The target is a bacterial DUF3791 domain-containing protein.

Target sequence: MSKISFVSFCIEYYAKHIGKTSDEVYELFKREKVIELLESDYDDLHGMGMEYLMQFIDEYLGVA

Starting minibinder sequence: SMSPEQKERIEEAKEYAKELLEYAKAFLEADEEAREKIKEEITRLIVLIAVNLPEEDQPKVDRLDAALEELLEGDDEDEAAREIIEVAEEIIQ

Co-folded model of the target and the binder:
């Protein structure tokens, strides 16, 4: 899985998770530097389950 | 047959690819300051295309990923933009 495919996977599922569009989530992730986080931690994160990833992002954003 | 949701996603990916094509062409004509702003739009469009393309088009996503990496590193920006144009045209078709 490429880094773009991983970032796009996270955007798609986080959009479903919070009930927003993918475009809205892209802008949120860009503004809050989540894209940089996902890219920098790719090796550790891309093998994780979807539930873990959604909670990880929630905690990073201060939502959880 | 393809579901309405799948058709809508494919059409959305094609619409993003049309925008991507326009920005990549503009990139080739742009000065250094404009190029940095266009790179941000190209990045957004490639990610959103990847969200919407079906699994069978993953090779096109991989090509965009590689071209974007080259574009952002700055070694051969013109060649990267030309590859992006080529892939965008293939997605639109």
């Amino acid at each position: 899985m490429s880094k773009i495919s991983f970032v796009s996977f996270c955007i798609e599922y986080y959009a479903k998770h919070i009930g927003k569009t993918s475009d809205e989530v892209y802008e949120l992730f860009k503004r809050e530097k989540v894209i940089e986080l996902l890219e920098s931690d790719y090796d550790d994160l891309h093998g994780m389950g979807m539930e873990y990833l959604m909670q990880f992002i929630d905690e990073y954003l201060g939502v959880a | 047959s393809m579901s309405p949701e799948q058709k809508e996603r494919i059409e959305e990916a094609k619409e993003y690819a049309k925008e991507l094509l326009e920005y990549a062409k503009a990139f080739l004509e742009a000065d250094e300051e404009a190029r940095e702003k266009i790179k941000e739009e190209i990045t957004r469009l490639i990610v959103l295309i990847a969200v919407n393309l079906p699994e069978e088009d993953q090779p096109k996503v991989d090509r965009l990923d590689a071209a974007l990496e080259e574009l952002l590193e700055g070694d051969d920006e013109d060649e990267a933009a030309r590859e992006i144009i080529e892939v965008a045209e293939e997605i639109i078709q």

All structures here are predicted, and each outcome comes from comparing modelled interfaces, not from an experiment.

## Candidate 1: Asp65

The first mutation is aspartate 65 to serine, in the binder's third helix, where the aspartate hydrogen bonds to target Ser2 and rests against Ile4. The candidate is predicted to bind more tightly and becomes the parent sequence. Ser65 keeps the Ile4 contact but drops the hydrogen bond, and binder Ile46 eases away from Ile4, so the contacts don't explain the gain.

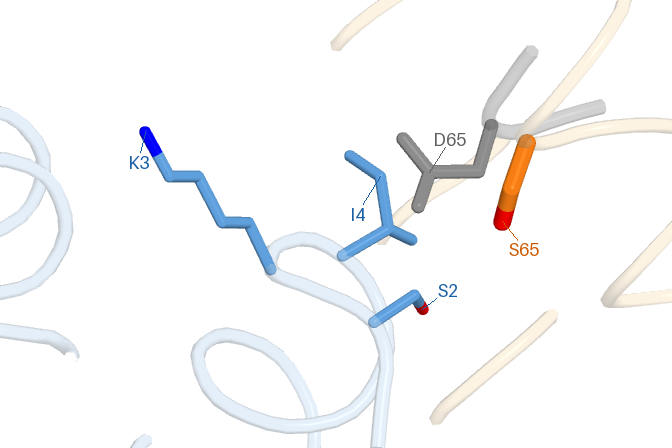
Aspartate 65 to serine, with the old side chain gray, the new one orange, and target Ser2, Lys3 and Ile4 blue. Only one of the repeated predictions is pictured each time, with dashes for its possible hydrogen bonds; a bond that most other predictions lack is treated as absent in the text.

## Candidate 2: Val51

Valine 51 to serine alters a second-helix residue nestled against target Ser8, Ile11 and Glu12. Predicted binding is weaker, so valine stays. The serine trades that packing for a hydrogen bond to the Ser8 backbone. Elsewhere, new contacts include a salt bridge from binder Arg44 to target Glu27, while binder Glu40 loses its bridge to target Lys30. The polar gains probably can't replace valine's nonpolar fit.

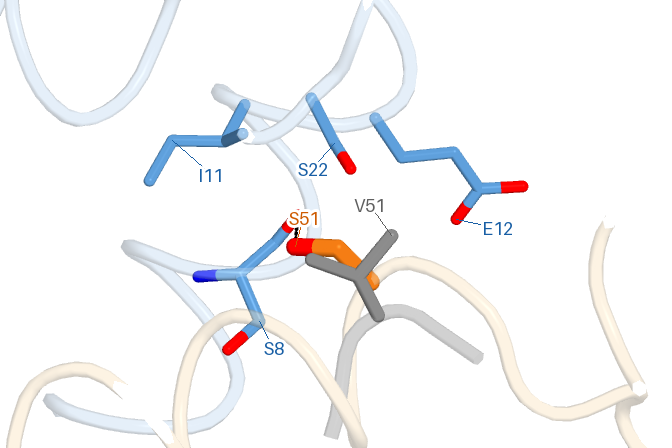
Valine 51 to serine, beside target Ser8, Ile11, Glu12 and Ser22.

## Candidate 3: Glu40

Also in the second helix, glutamate 40 to leucine replaces the salt-bridge partner of target Lys30. This candidate scores below the parent sequence and is dropped. Leucine finds no lasting contact with the target, presumably because a nonpolar side chain offers little to a lysine's charged tip.

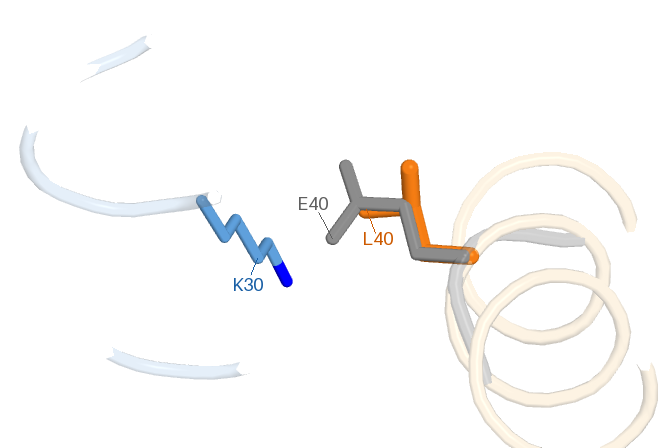
Glutamate 40 to leucine, with target Lys30.

## Candidate 4: Glu40

Glutamate 40 to aspartate keeps the charge facing target Lys30 but shortens the side chain by one carbon. Predicted binding is essentially unchanged, and glutamate is retained. Asp40 only grazes target Tyr26 and Lys30. Taken with the leucine result, this suggests that a nearby negative charge is enough, even without a close salt bridge.

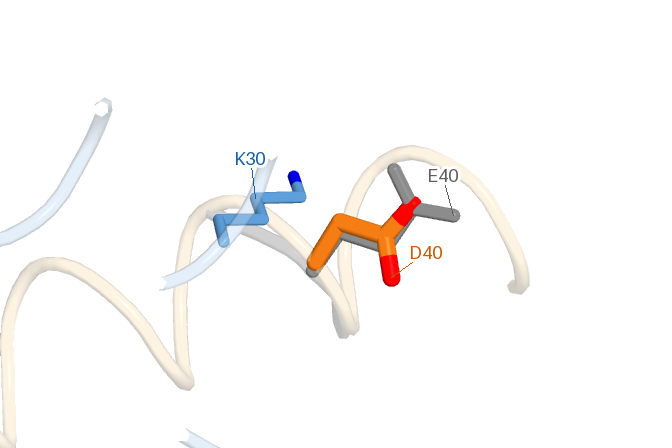
Glutamate 40 to aspartate, with target Lys30.

## Candidate 5: Val47

Valine 47 to asparagine changes a second-helix residue that lies against target Ile4, Ser8 and Tyr26 and hydrogen bonds to Ser8 through its backbone. The result is a far poorer predicted binder, and it is discarded. It can't be placed reliably on the target, so there are no new contacts to read. A likely cause is the cost of burying a polar amide between isoleucine and an aromatic ring.

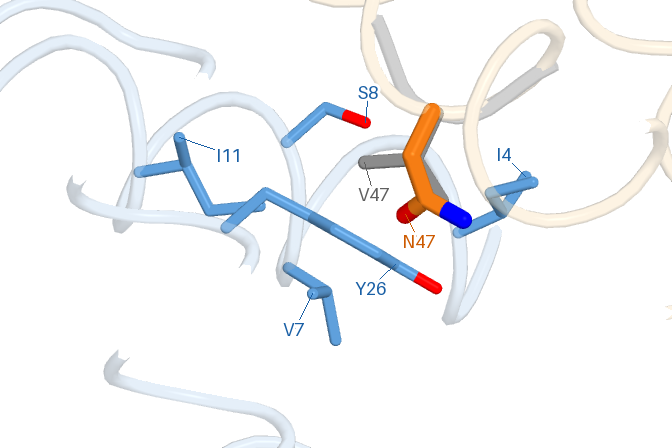
Valine 47 to asparagine, with target Ile4, Val7, Ser8, Ile11 and Tyr26.

## Candidate 6: Tyr16

In the binder's first helix, tyrosine 16 to lysine replaces a ring that only brushes target Asp23. Predicted binding is stronger, and Lys16 joins Ser65 in the parent sequence. The lysine forms a salt bridge with Asp23, which apparently outweighs any repulsion from the binder's own Glu12, now close to that same aspartate.

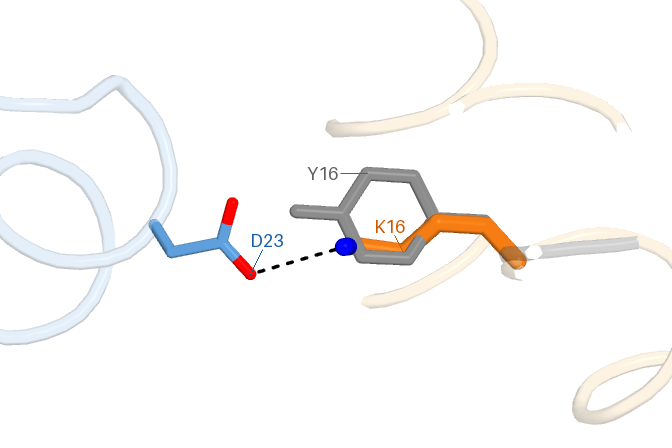
Tyrosine 16 to lysine, next to target Asp23.

## Candidate 7: Arg44 and Ile46

This candidate combines arginine 44 to tyrosine with isoleucine 46 to valine, both in the second helix. In the current parent sequence, Arg44 leans on target Tyr26, and Ile46 hardly reaches target Ile4. The pair is predicted to bind much more weakly and isn't kept. Tyr44 still meets Tyr26 and hydrogen bonds to target Asp23, while Val46 remains marginal. Losing a positive charge near the target's Asp23 and Glu27 may be the problem, but the two mutations can't be separated.

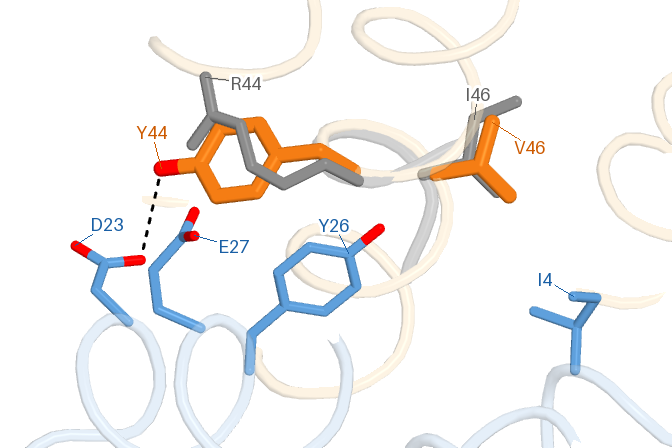
Arginine 44 to tyrosine and isoleucine 46 to valine, with target Ile4, Asp23, Tyr26 and Glu27.

## Candidate 8: Val47 and Val51

Valine 47 to asparagine returns alongside valine 51 to lysine. A helical turn apart, these valines together cover target Ile4, Ser8, Ile11, Glu12 and Tyr26. The candidate scores far below the parent sequence, and no dependable binding arrangement emerges. Asn47 was already very damaging alone, so this says little about Lys51.

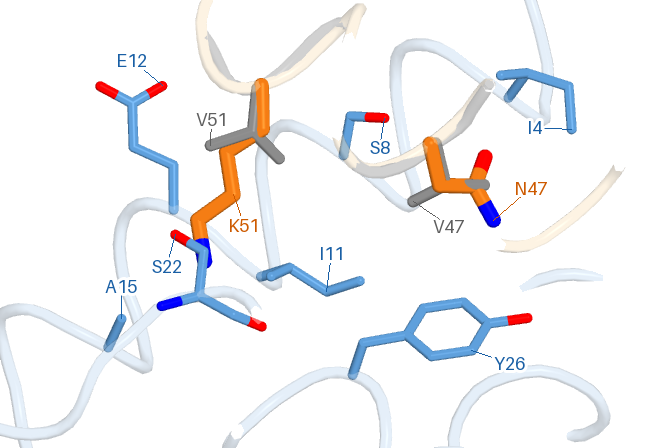
Valine 47 to asparagine and valine 51 to lysine, overlaid on the parent's pose near target Ile4, Ser8, Ile11, Glu12 and Tyr26.

## Candidate 9: Lys16 and Arg44

Lysine 16 to alanine removes the binder's salt bridge to target Asp23, while arginine 44 to lysine changes the residue lying on target Tyr26. Predicted binding is much weaker, so neither is adopted. Ala16 has no stable contact. Lys44 keeps Tyr26 and bridges to target Asp23 and Glu27, and binder Glu12 no longer crowds Asp23. Those changes look helpful, so the size of the drop is hard to explain, though losing Lys16 may contribute.

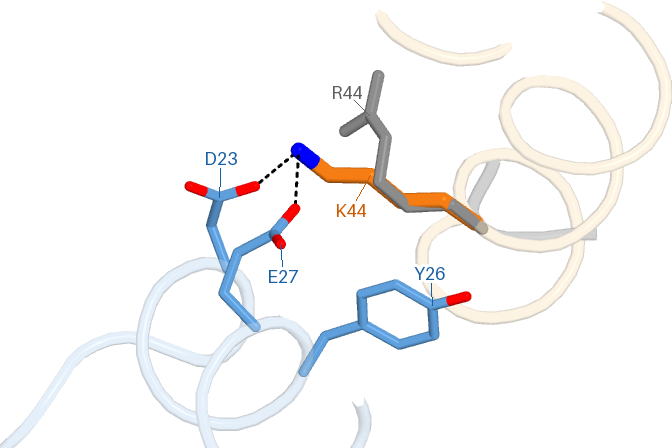
Arginine 44 to lysine, with target Asp23, Tyr26 and Glu27.

## Candidate 10: Lys16 and Glu40

Here the mutations are lysine 16 to leucine and glutamate 40 to glycine, at the binder residues paired with target Asp23 and Lys30, respectively. This is a much poorer predicted binder than the parent sequence. Neither replacement holds on to the target. Losing both salt bridges is the likely reason, and glycine may also loosen the second helix.

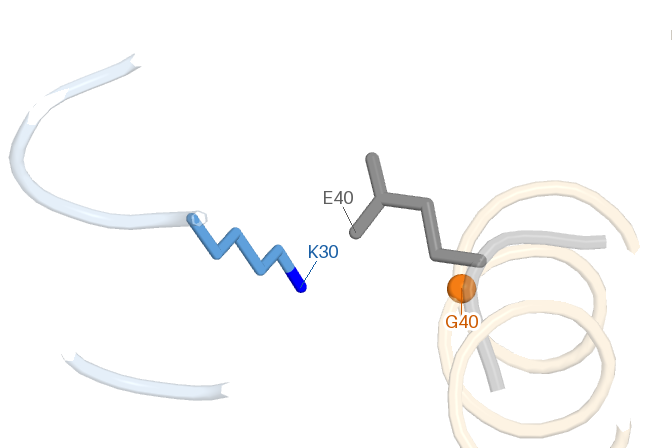
Glutamate 40 to glycine, with target Lys30.

## Candidate 11: Ile46 and Leu48

Isoleucine 46 to methionine comes with leucine 48 to isoleucine. Ile46 only skims target Ile4, whereas Leu48, on the same helix, sits against target Ser22, Asp23 and Tyr26. The candidate scores far below the parent sequence, and its position on the target is uncertain. Both replacements are hydrophobic, which points to shape: isoleucine branches closer to the backbone and may not fit Leu48's site. The methionine could also be responsible.

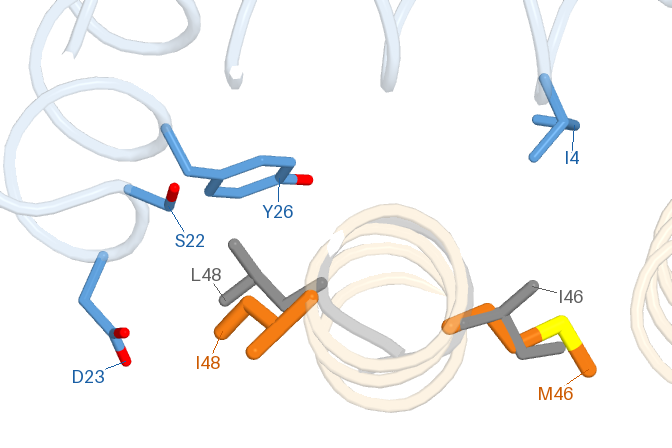
Leucine 48 to isoleucine and isoleucine 46 to methionine, superimposed on the parent's pose with target Ile4, Ser22, Asp23 and Tyr26.

## Candidate 12: Arg44

Arginine 44 to phenylalanine puts an aromatic ring where the arginine meets target Tyr26. It is predicted to bind far more weakly, and arginine stays. The modelled complex is too uncertain to supply contacts. Since this mutation comes alone, it supports the idea that position 44 needs a flexible, positive side chain beside the target's acidic residues.

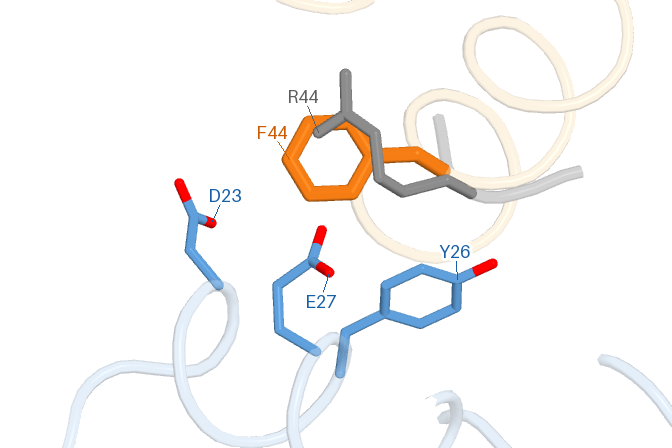
Arginine 44 to phenylalanine, with target Asp23, Tyr26 and Glu27.

## Candidate 13: Val51

Valine 51 to tyrosine brings a much larger side chain to the spot formed by target Ser8, Ile11 and Glu12. Predicted binding is far weaker than for the parent sequence. Tyr51 retains only the Glu12 contact, although binder Arg44 picks up a salt bridge to target Asp23. The ring is probably too bulky to settle where valine does.

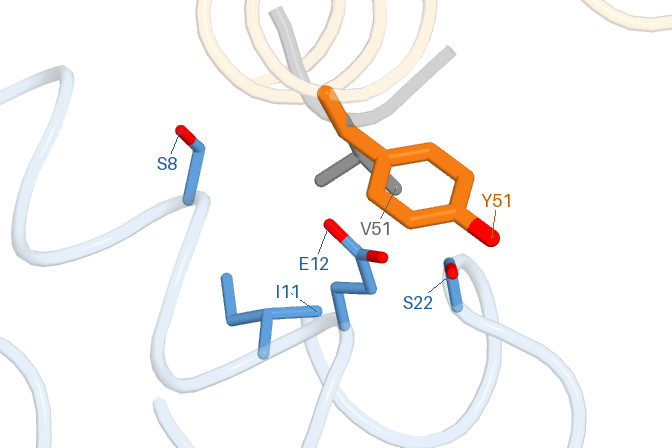
Valine 51 to tyrosine, beside target Ser8, Ile11, Glu12 and Ser22.

## Candidate 14: Ala50

Alanine 50 to valine enlarges a second-helix residue at the edge of contact with target Ser8. The candidate scores about level with the parent sequence and isn't carried forward. Val50 does sit more closely against Ser8, but extra nonpolar contact with a small polar residue seems to be worth little.

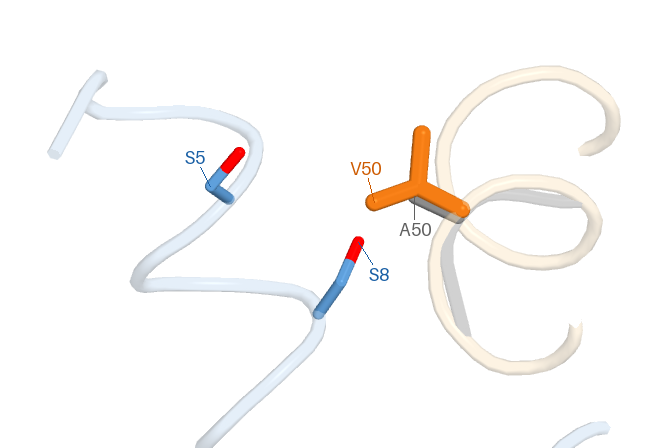
Alanine 50 to valine, near target Ser5 and Ser8.

## Candidate 15: Ala50

Alanine 50 to serine adds a hydroxyl at the same glancing contact with target Ser8. Predicted binding hardly moves, so alanine remains. Ser50 hydrogen bonds to Ser8, a bond that may only repay the cost of taking both groups away from water.

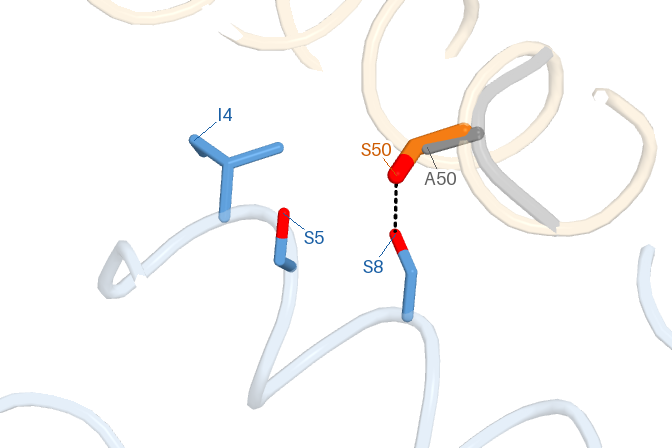
Alanine 50 to serine, near target Ile4, Ser5 and Ser8.

## Candidate 16: Leu48 and Ser65

Leucine 48 to proline is paired with serine 65 to alanine. The leucine contacts target Ser22, Asp23 and Tyr26, and the serine touches target Ile4. The outcome is a far poorer predicted binder, with no trustworthy placement on the target, and both mutations are dropped. Proline is the likelier culprit because it disrupts helices and removes leucine's packing surface, but neither mutation is tested alone.

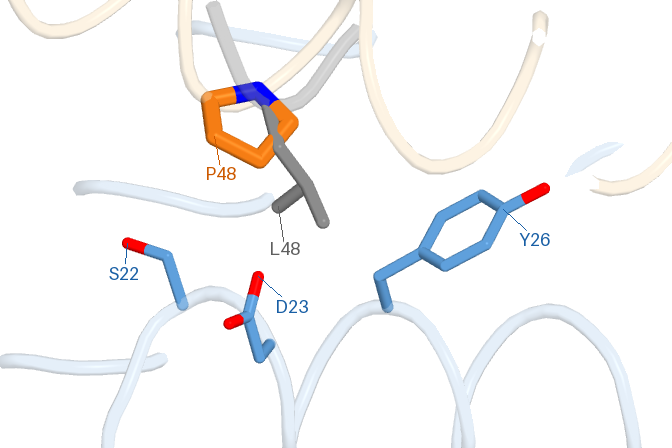
Leucine 48 to proline, with target Ser22, Asp23 and Tyr26.

## Candidate 17: Arg9

Arginine 9 to glutamine neutralizes a first-helix residue that forms a salt bridge with target Glu12 but also lies near the target's positive Lys16. Predicted binding is about the same, and the parent sequence stands. Gln9 makes only faint contact with target Glu12. Losing an attraction and a repulsion together may roughly cancel out.

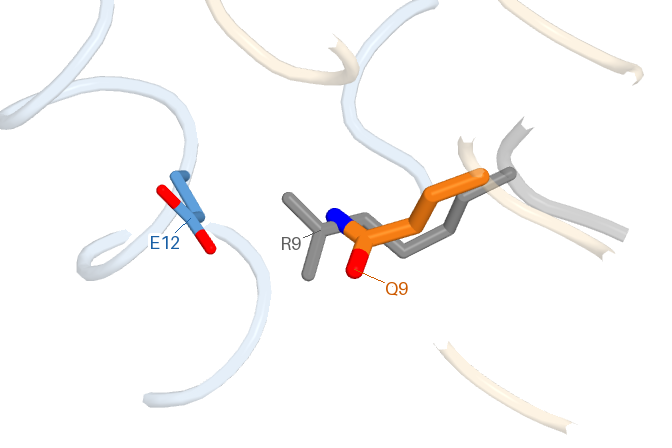
Arginine 9 to glutamine, with target Glu12.

## Candidate 18: Arg9 and Gln58

Arginine 9 to lysine is combined with glutamine 58 to glutamate. Arg9 pairs with target Glu12 close to target Lys16, while Gln58, in the third helix, now scarcely reaches target Ser5. This candidate scores above the parent sequence and replaces it. Lys9 keeps the salt bridge without the close approach to target Lys16, and Glu58 hydrogen bonds to Ser5. Reduced repulsion, a better hydrogen-bond acceptor, or both could account for the gain.

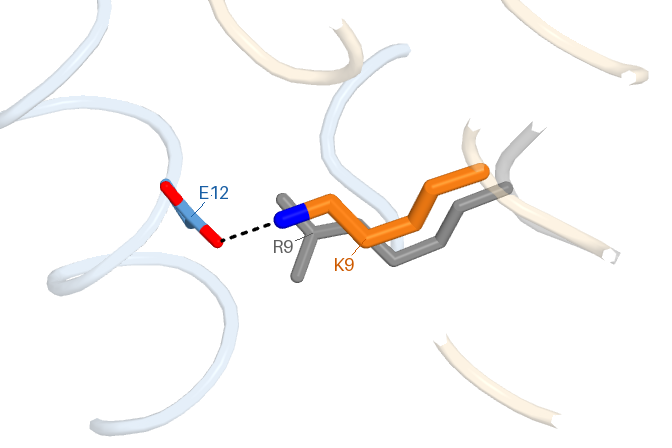
Arginine 9 to lysine, with target Glu12.

## Candidate 19: Val51 and Glu58

Valine 51 to arginine and glutamate 58 to asparagine change the residue covering target Ser8, Ile11 and Glu12 and the one bonded to target Ser5. Predicted binding is much weaker, and neither mutation is kept. Arg51 contacts target Ser8 and Phe9, makes a backbone hydrogen bond to Ser8 and bridges to Glu12, but it leaves Ile11. Asn58 loses hold of the target. The new contacts probably fail to make up for those lost at Ile11 and Ser5, though each mutation's share is unknown.

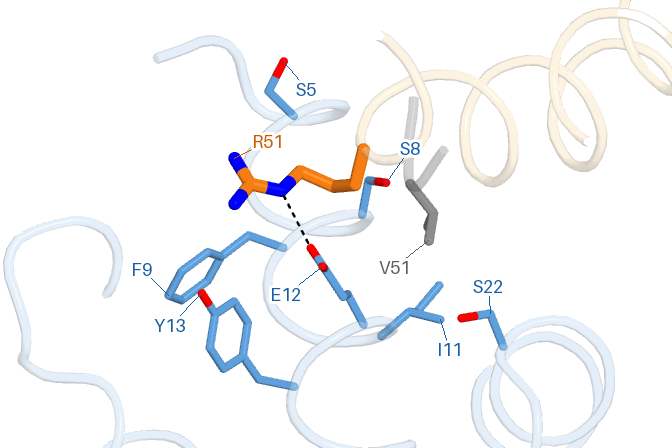
Valine 51 to arginine, with target residues including Ser8, Phe9, Ile11 and Glu12.

## What the predictions favor

The best design overall is candidate 18, a far better predicted binder than the starting sequence. It carries arginine 9 to lysine, tyrosine 16 to lysine, glutamine 58 to glutamate and aspartate 65 to serine.

Final sequence: SMSPEQKEKIEEAKEKAKELLEYAKAFLEADEEAREKIKEEITRLIVLIAVNLPEEDEPKVDRLSAALEELLEGDDEDEAAREIIEVAEEIIQ

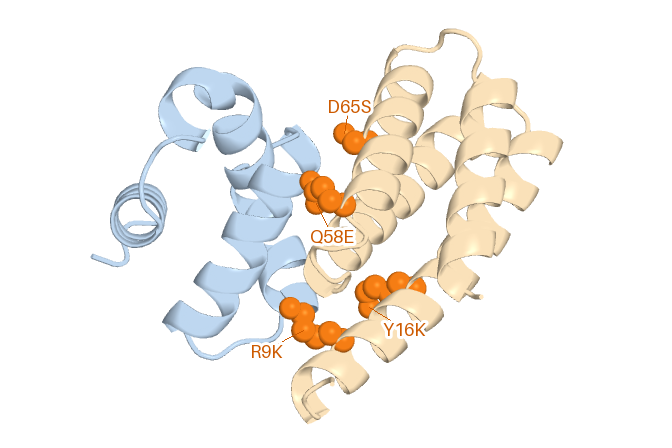
The final complex, with the target pale blue, the binder pale orange and the side chains that differ from the start as orange spheres.

The predictions favor a closely fitted aliphatic center on the binder's second helix: Val47 against target Tyr26 with a backbone hydrogen bond to Ser8, Leu48 against target Ser22, Asp23 and Tyr26, and Val51 against target Ser8, Ile11 and Glu12. Every candidate that alters one of these positions is predicted to bind more weakly, although Leu48 is never changed alone.

Around that center, they favor complementary charges, with binder Lys9 facing target Glu12, binder Lys16 facing target Asp23, and an acidic residue at position 40 near target Lys30. Arginine is preferred at 44, lying on target Tyr26. On the third helix, Glu58 supplies an acceptor for target Ser5, while a small, neutral Ser65 and the unmutated Leu68 cover target Ile4. Position 50 accepts alanine, valine or serine with little difference.

The changes to avoid, going by these models, are polar replacements for the central valines, bulk at 51, aromatic rings at 44, loss of the charges at 16 and 40, and probably proline or glycine within the second helix. An added hydrogen bond or salt bridge is not expected to strengthen binding if it costs the central packing.